The target is an RHS repeat domain-containing protein from Pseudomonas.

Target sequence: MWGSWSAYDVAGQLTRYIDPAQKTLQFRYDPSGRLVERTDAMGYSVKFRYDAYGRLLQLTNENDESYRFGWDELDRLVAQKDLDGSGRLYAYNMLDEVVRLTHVPSPDEQPPLSDNAPPTRTAAIRHDFERDAIGRLVSKRTEDGTL

Starting minibinder sequence: QIPTLQKLKERLQIAFPDSGISVEDLAGMSEDELREFIVDLIISSGDDPDIFQLAYALRRYRRYRRRLRR

Folding the sequences together gives this model.
Amino acid sequence: MWGSWSAYDVAGQLTRYIDPAQKTLQFRYDPSGRLVERTDAMGYSVKFRYDAYGRLLQLTNENDESYRFGWDELDRLVAQKDLDGSGRLYAYNMLDEVVRLTHVPSPDEQPPLSDNAPPTRTAAIRHDFERDAIGRLVSKRTEDGTL
Amino acid sequence: QIPTLQKLKERLQIAFPDSGISVEDLAGMSEDELREFIVDLIISSGDDPDIFQLAYALRRYRRYRRRLRR
Repeated sequence: MWGSWSAYDVAGQLTRYIDPAQKTLQFRYDPSGRLVERTDAMGYSVKFRYDAYGRLLQLTNENDESYRFGWDELDRLVAQKDLDGSGRLYAYNMLDEVVRLTHVPSPDEQPPLSDNAPPTRTAAIRHDFERDAIGRLVSKRTEDGTL
Repeated sequence: QIPTLQKLKERLQIAFPDSGISVEDLAGMSEDELREFIVDLIISSGDDPDIFQLAYALRRYRRYRRRLRR
């Protein structure tokens, strides 16, 4: 009889899940119904923060490392900072289609001990996407800044 | 902030650039199928923000769709 098991609050939101291997997840929401925390059976949590419009600003993993997100006035993702400090930048056309993705390398903010200092930085890598009148990808052009 | 199929398509393209899952597949799901798909994404996403953001957009789409069917 036992498989997975799910519990819901009065608003119909998933609050607990037990998979067939008996791993338990717990989910907590803010008053607006946005997921703010997921906790595993060991008590480790993933945490989520939002702006006033309900867009994800930060995801913090179980190791207290965070992704960060930037949004434009049209609710489109324009920037993401990944765990290693590298980033992604997105640009859109007027039809909300992705036309540019830029991978930004992590800055070298603090070198390790002097015998291990990494002097070289990877340049940004930019992809430009061309699309036809119905949004299909027609070409992808890749350019890096080191040439 | 309009929950539309176009915005859902955008999240799919970010989360699953090579996916066989289409917006039409998601729009054709029953309420039970959509709920279970959203649960699966939330449970399996770990700390993958692209997957989590898709699940979040799907939750908003599901609420919007439920209002239309009422």

All structures and binding outcomes here come from computational prediction, and none has been measured.

The first mutant is Lys7Met, in helix 1 of the binder, where the lysine only grazes target Arg76. It comes out behind in the prediction relative to the reference, meaning the best design so far, here the starting one. The mutant has no reliable bound pose, and so faint an original contact does not explain the loss.

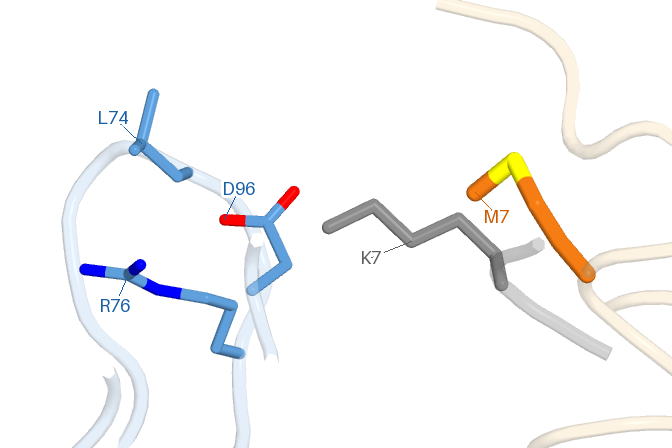
Lys7Met laid onto the reference pose, with the old side chain gray, the new one orange and target Leu74, Arg76 and Asp96 blue. Dashes in these pictures mark polar contacts in a single prediction; some don't hold up in repeat predictions, and the text doesn't count them.

Arg11Ile+Phe52Met changes a helix 1 arginine lying against target Trp71 and a helix 4 phenylalanine resting on target Leu35, Phe48 and Leu56. Predicted affinity decreases. The binder can no longer be placed with confidence, and either substitution could be responsible.

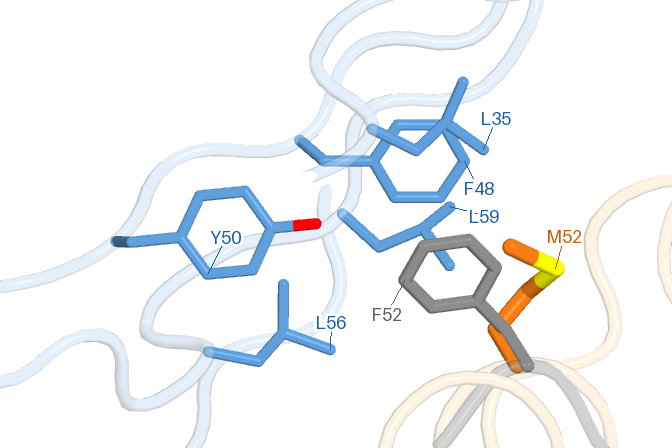
Phe52Met with target Leu35, Phe48, Tyr50, Leu56 and Leu59.

Asp50Glu lengthens the helix 4 residue that forms a salt bridge with target Arg88. This is predicted to impair binding, and no dependable pose emerges. Since the charge is unchanged, the exact placement of the carboxylate probably matters.

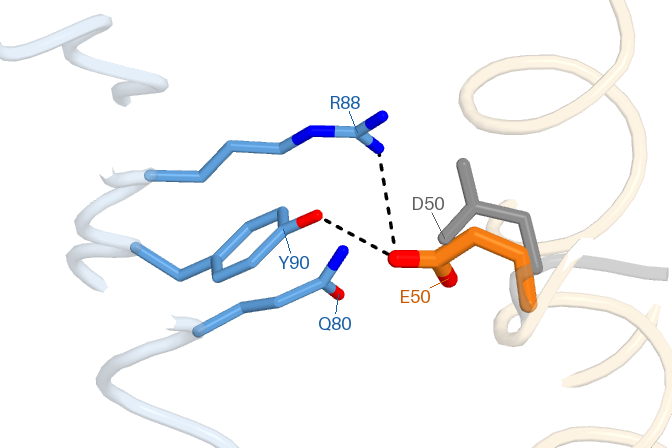
Asp50Glu with target Gln80, Arg88 and Tyr90.

Arg11Leu replaces the arginine on target Trp71, this time as a single substitution. The mutant falls behind in the prediction, with its pose uncertain. Both aliphatic replacements tried here accompany a loss, suggesting that the site favors arginine's reach or its positive charge, which can interact with an aromatic ring.

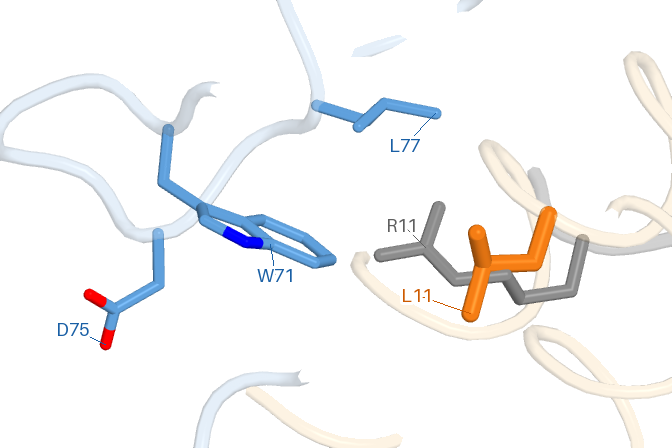
Arg11Leu with target Trp71, Asp75 and Leu77.

Ile42Thr+Phe52Trp alters a helix 3 isoleucine touching target Phe27, along with the phenylalanine on target Leu35, Phe48 and Leu56. Predicted affinity is about the same, so the reference stays. Thr42 touches target Leu14 and Phe27, while Trp52 gives up target Leu56 and adds Phe27, Arg38 and Leu59. The hydrophobic patch seems to have room for a larger ring.

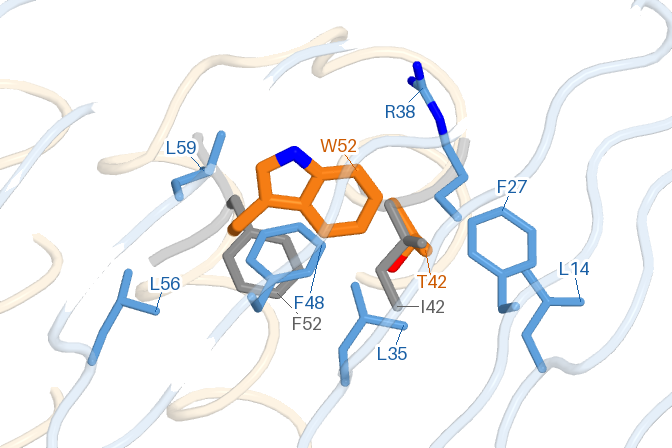
Ile42Thr+Phe52Trp with target Leu14, Phe27, Leu35, Arg38, Phe48 and Leu59.

Ser45Tyr+Phe52Val enlarges a helix 3 serine that just brushes target Arg38 and shrinks the same phenylalanine. The prediction puts it level with the reference, which is retained. Tyr45 finds no lasting partner, and Val52 still meets target Leu35 and Phe48. New packing elsewhere, including binder Pro49 on target Leu59, may offset lost hydrogen bonds to target Arg38 and Asn61.

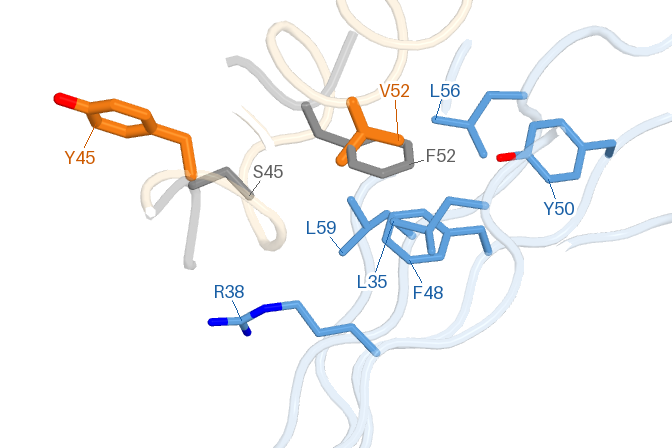
Ser45Tyr+Phe52Val with target Leu35, Arg38, Phe48 and Leu56.

Val39Asp puts a carboxylate in helix 3, where the valine leans on target Leu14. Predicted affinity increases greatly, and this mutant becomes the reference. Asp39 keeps that contact and also lies against target Tyr8, hydrogen bonding to it, while binder Ile42 and Ile43 settle onto target Leu14. A short polar side chain likely suits this edge of the hydrophobic surface, within reach of a tyrosine hydroxyl.

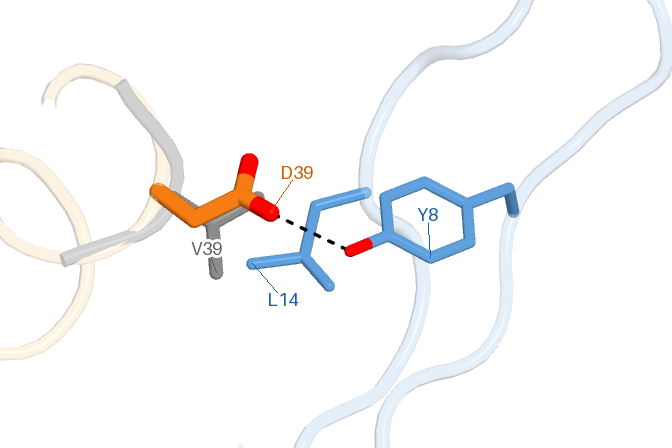
Val39Asp with target Tyr8 and Leu14.

Lys7Gln+Gln53Met replaces a lysine now hydrogen bonded to the backbone of target Asp75 and a helix 4 glutamine lying on target Leu56 and Trp71. The pair comes out ahead in the prediction and is carried forward. Met53 adds target Phe69 and Leu77 to the old contacts, plausibly because a flexible nonpolar chain fits this greasy cluster better than an amide. The pose shifts, bringing Gln7 against target Asp96 and breaking the salt bridge from binder Lys9 to target Glu97. Neither substitution can be credited alone.

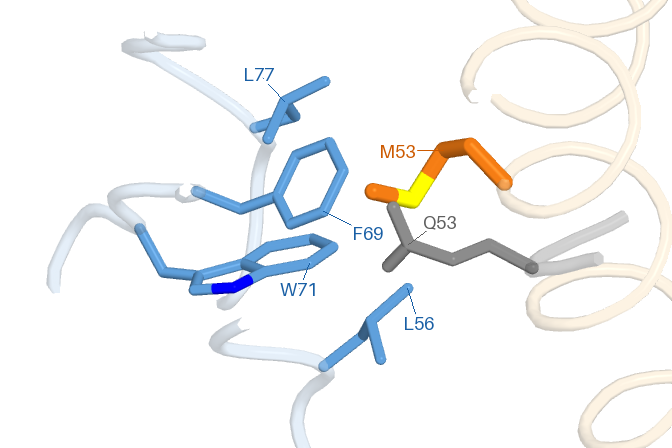
Gln53Met with target Leu56, Phe69, Trp71 and Leu77.

Gly20Asp falls in a binder loop, at a position with no persistent target contact. Predicted binding is essentially unchanged, and the substitution is not kept. The aspartate also finds no partner, presumably because it is too far from the target.

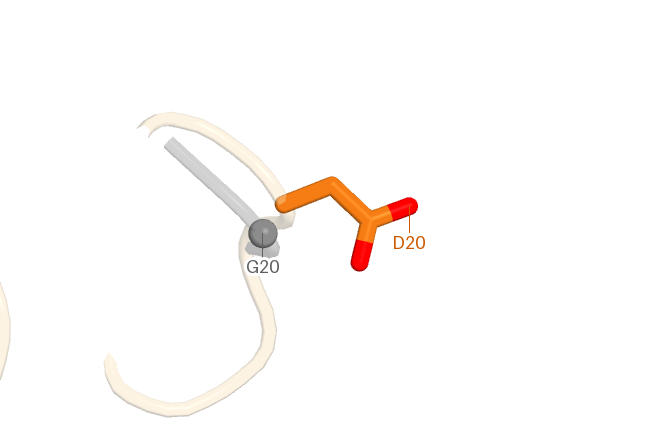
Gly20Asp, with no target residue near enough to draw.

Glu10Leu+Asp39Val removes two binder acids. Glu10, in helix 1, forms a salt bridge with target Arg131, touches Glu97 and Val98, and hydrogen bonds to the latter's backbone; Asp39 engages target Tyr8 and Leu14. Predicted affinity decreases sharply, and no trustworthy pose remains. Reversing the earlier gain at position 39 probably contributes, though leucine also cannot make the glutamate's polar bonds.

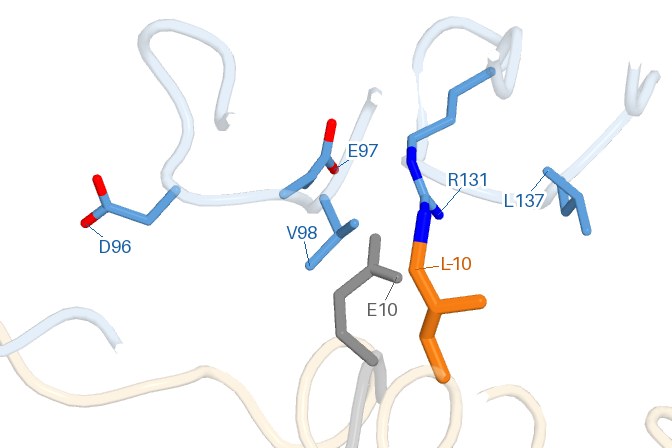
Glu10Leu with target Asp96, Glu97, Val98 and Arg131.

Asp39Glu+Tyr56Gln lengthens the acid beside target Tyr8 and replaces a helix 4 tyrosine that contacts target Tyr50, Arg55, Leu56 and Trp71 and hydrogen bonds to the Gly54 backbone. It comes out far behind in the prediction. Glu39 preserves the aspartate's contacts, whereas Gln56 reaches only target Arg34 and Tyr50. Losing the ring's broad packing is the likelier cause, although the two changes are not separated.

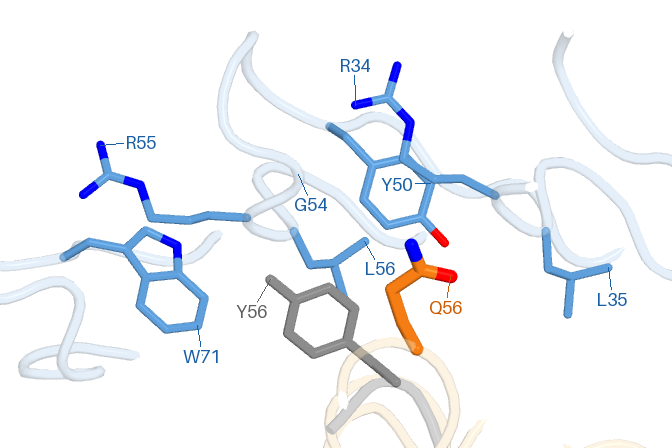
Tyr56Gln with target Arg34, Tyr50, Gly54, Arg55, Leu56 and Trp71.

Ile43Lys+Gly46Leu changes a helix 3 isoleucine seated on target Leu14, Tyr17 and Leu25, and a loop glycine whose backbone hydrogen bonds to target Arg38. The pair is predicted to impair binding severely. Lys43 loses target Leu25 but takes up a backbone bond to Arg38, and Leu46 presses against target Arg38, Val46 and Phe48. Binder Ser45 and Asp47 lose their hydrogen bonds to target Arg38 and Asn61. Bulk may disturb the loop, and a charge may sit poorly on the hydrophobic surface.

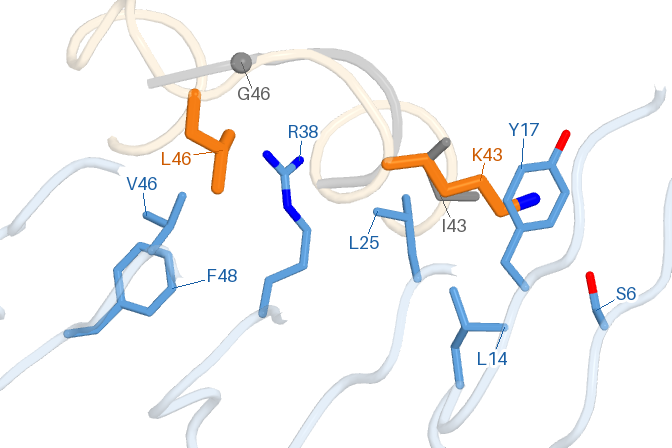
Ile43Lys+Gly46Leu with target Leu14, Tyr17, Leu25, Arg38, Val46 and Phe48.

Arg35Lys+Ala57Met involves a helix 3 arginine hydrogen bonded to target Tyr8 and a helix 4 alanine without a stable contact. This mutant is predicted to improve binding and becomes the reference. Lys35 lies against target Tyr8 and Gly12 and bonds to the glycine's backbone, while Met57 reaches target Trp71. The added contacts of either or both may outweigh the loss of binder Asp39's hydrogen bond to target Tyr8.

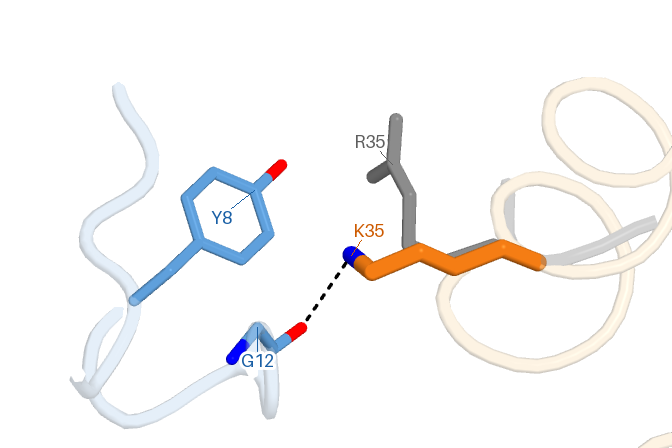
Arg35Lys with target Tyr8 and Gly12.

In Ile42Leu+Phe52Tyr, the outgoing isoleucine covers target Leu14, Phe27 and Leu35, and the phenylalanine now sits on target Val46, Phe48 and Leu59. Predicted affinity holds steady, and the reference stands. Leu42 loses target Leu14 but keeps a backbone hydrogen bond to Arg38, which Tyr52 now touches too. Both positions appear to tolerate similar side chains.

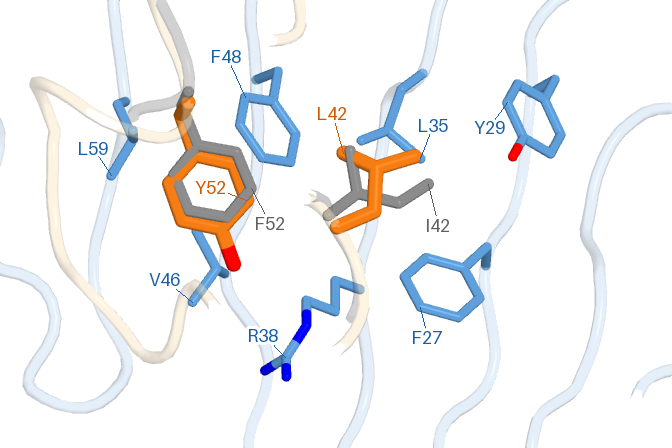
Ile42Leu+Phe52Tyr with target Phe27, Leu35, Arg38, Val46, Phe48 and Leu59.

Ile14Thr+Asp39Ser exchanges a helix 1 isoleucine on target Tyr90 and the aspartate on target Leu14. The prediction shows little difference, so neither is adopted. Thr14 contacts target Val98 instead, and Ser39 restores the hydrogen bond to target Tyr8. This suggests that position 39 benefits from a small polar group without requiring a charge.

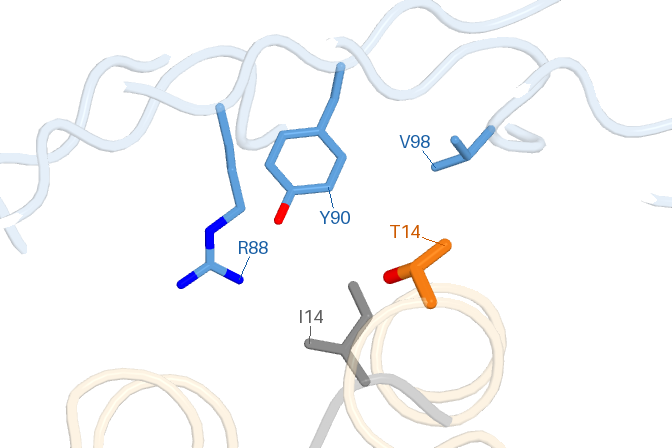
Ile14Thr with target Arg88, Tyr90 and Val98.

Pro49Asp+Asp50Gln moves an acid one place along helix 4, where the proline rests on target Tyr67 and Phe69 and the aspartate pairs with target Arg88. A large decrease in predicted affinity follows. Asp49 takes over the salt bridge and hydrogen bonds to target Gln80, but loses Phe69 and approaches the target's like-charged Asp82. Gln50 makes only glancing contact. The relocated bridge apparently cannot make up for repulsion and poorer aromatic packing.

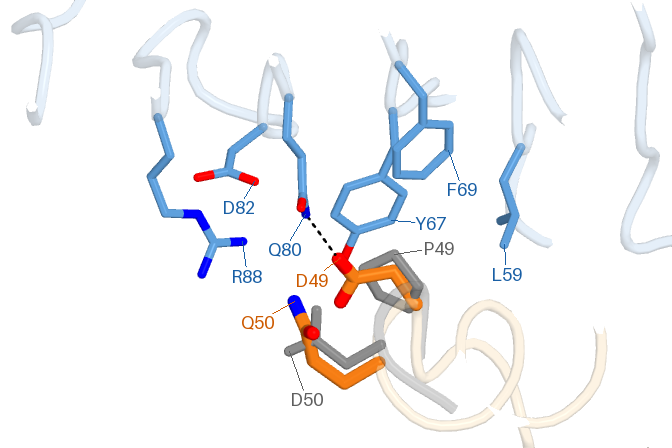
Pro49Asp+Asp50Gln with target Tyr67, Phe69, Gln80, Asp82 and Arg88.

Ile14Val+Asp50Arg trims the side chain on target Tyr90 and reverses the charge facing target Arg88. The mutant lands far behind in the prediction. Val14 maintains its contact, but Arg50 turns a salt bridge into a meeting of positive charges. That is the probable cause, consistent with the losses in the other mutants lacking Asp50.

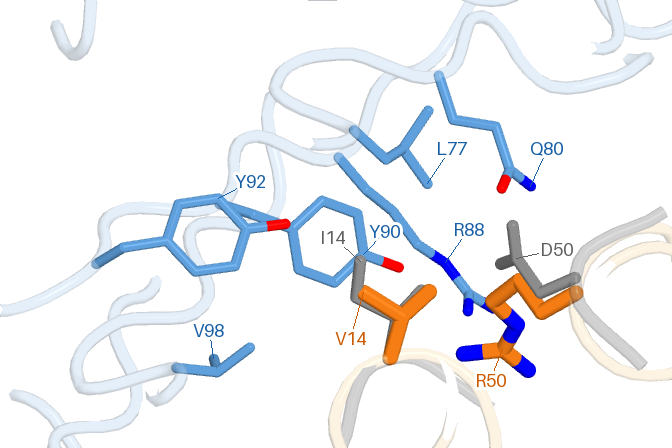
Ile14Val+Asp50Arg, with the old binder laid onto the new pose, beside target Gln80, Arg88, Tyr90 and Val98.

The best design overall is Lys7Gln+Arg35Lys+Val39Asp+Gln53Met+Ala57Met, which comes out far ahead of the start in the prediction and has a confidently modelled interface.

Final sequence: QIPTLQQLKERLQIAFPDSGISVEDLAGMSEDELKEFIDDLIISSGDDPDIFMLAYMLRRYRRYRRRLRR

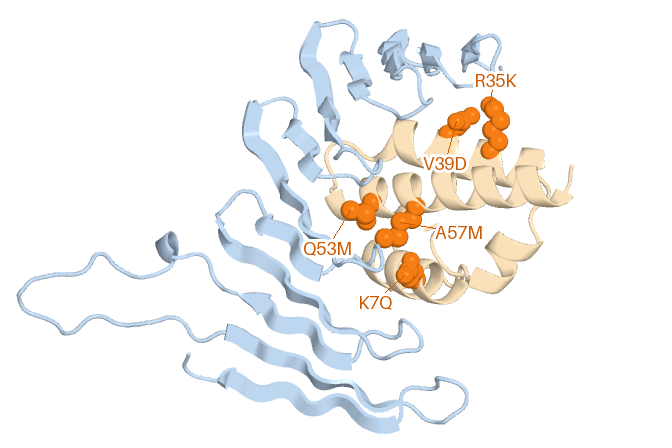
The final complex, with the target pale blue, the binder pale orange and side chains that differ from the start as orange spheres.

The predictions favor a binder that covers the target's hydrophobic strands with helices 3 and 4. Binder Ile42 and Ile43 cover target Leu14, Tyr17 and Phe27, Pro49 meets target Tyr67 and Phe69, and Met53, Tyr56 and Met57 gather around target Trp71. Position 52, on target Phe48, accepts valine or several aromatics, at least in paired substitutions.

Around this core, they favor well-placed polar groups: a short one at position 39 near target Tyr8, the only gain traced to a single substitution, and aspartate at 50 facing target Arg88. The best design also sets Lys35 by target Gly12, Gln7 by target Asp96 and Glu10 by target Arg131, with Gly46 and Asp47 in the loop bonding to target Arg38 and Asn61.

The predictions argue against methionine at 7, aliphatic residues at 11, valine at 39 and replacing Asp50, even with glutamate. On the less certain evidence of paired substitutions, they also disfavor charge at 43 or 49, bulk at 46 and loss of the ring at 56.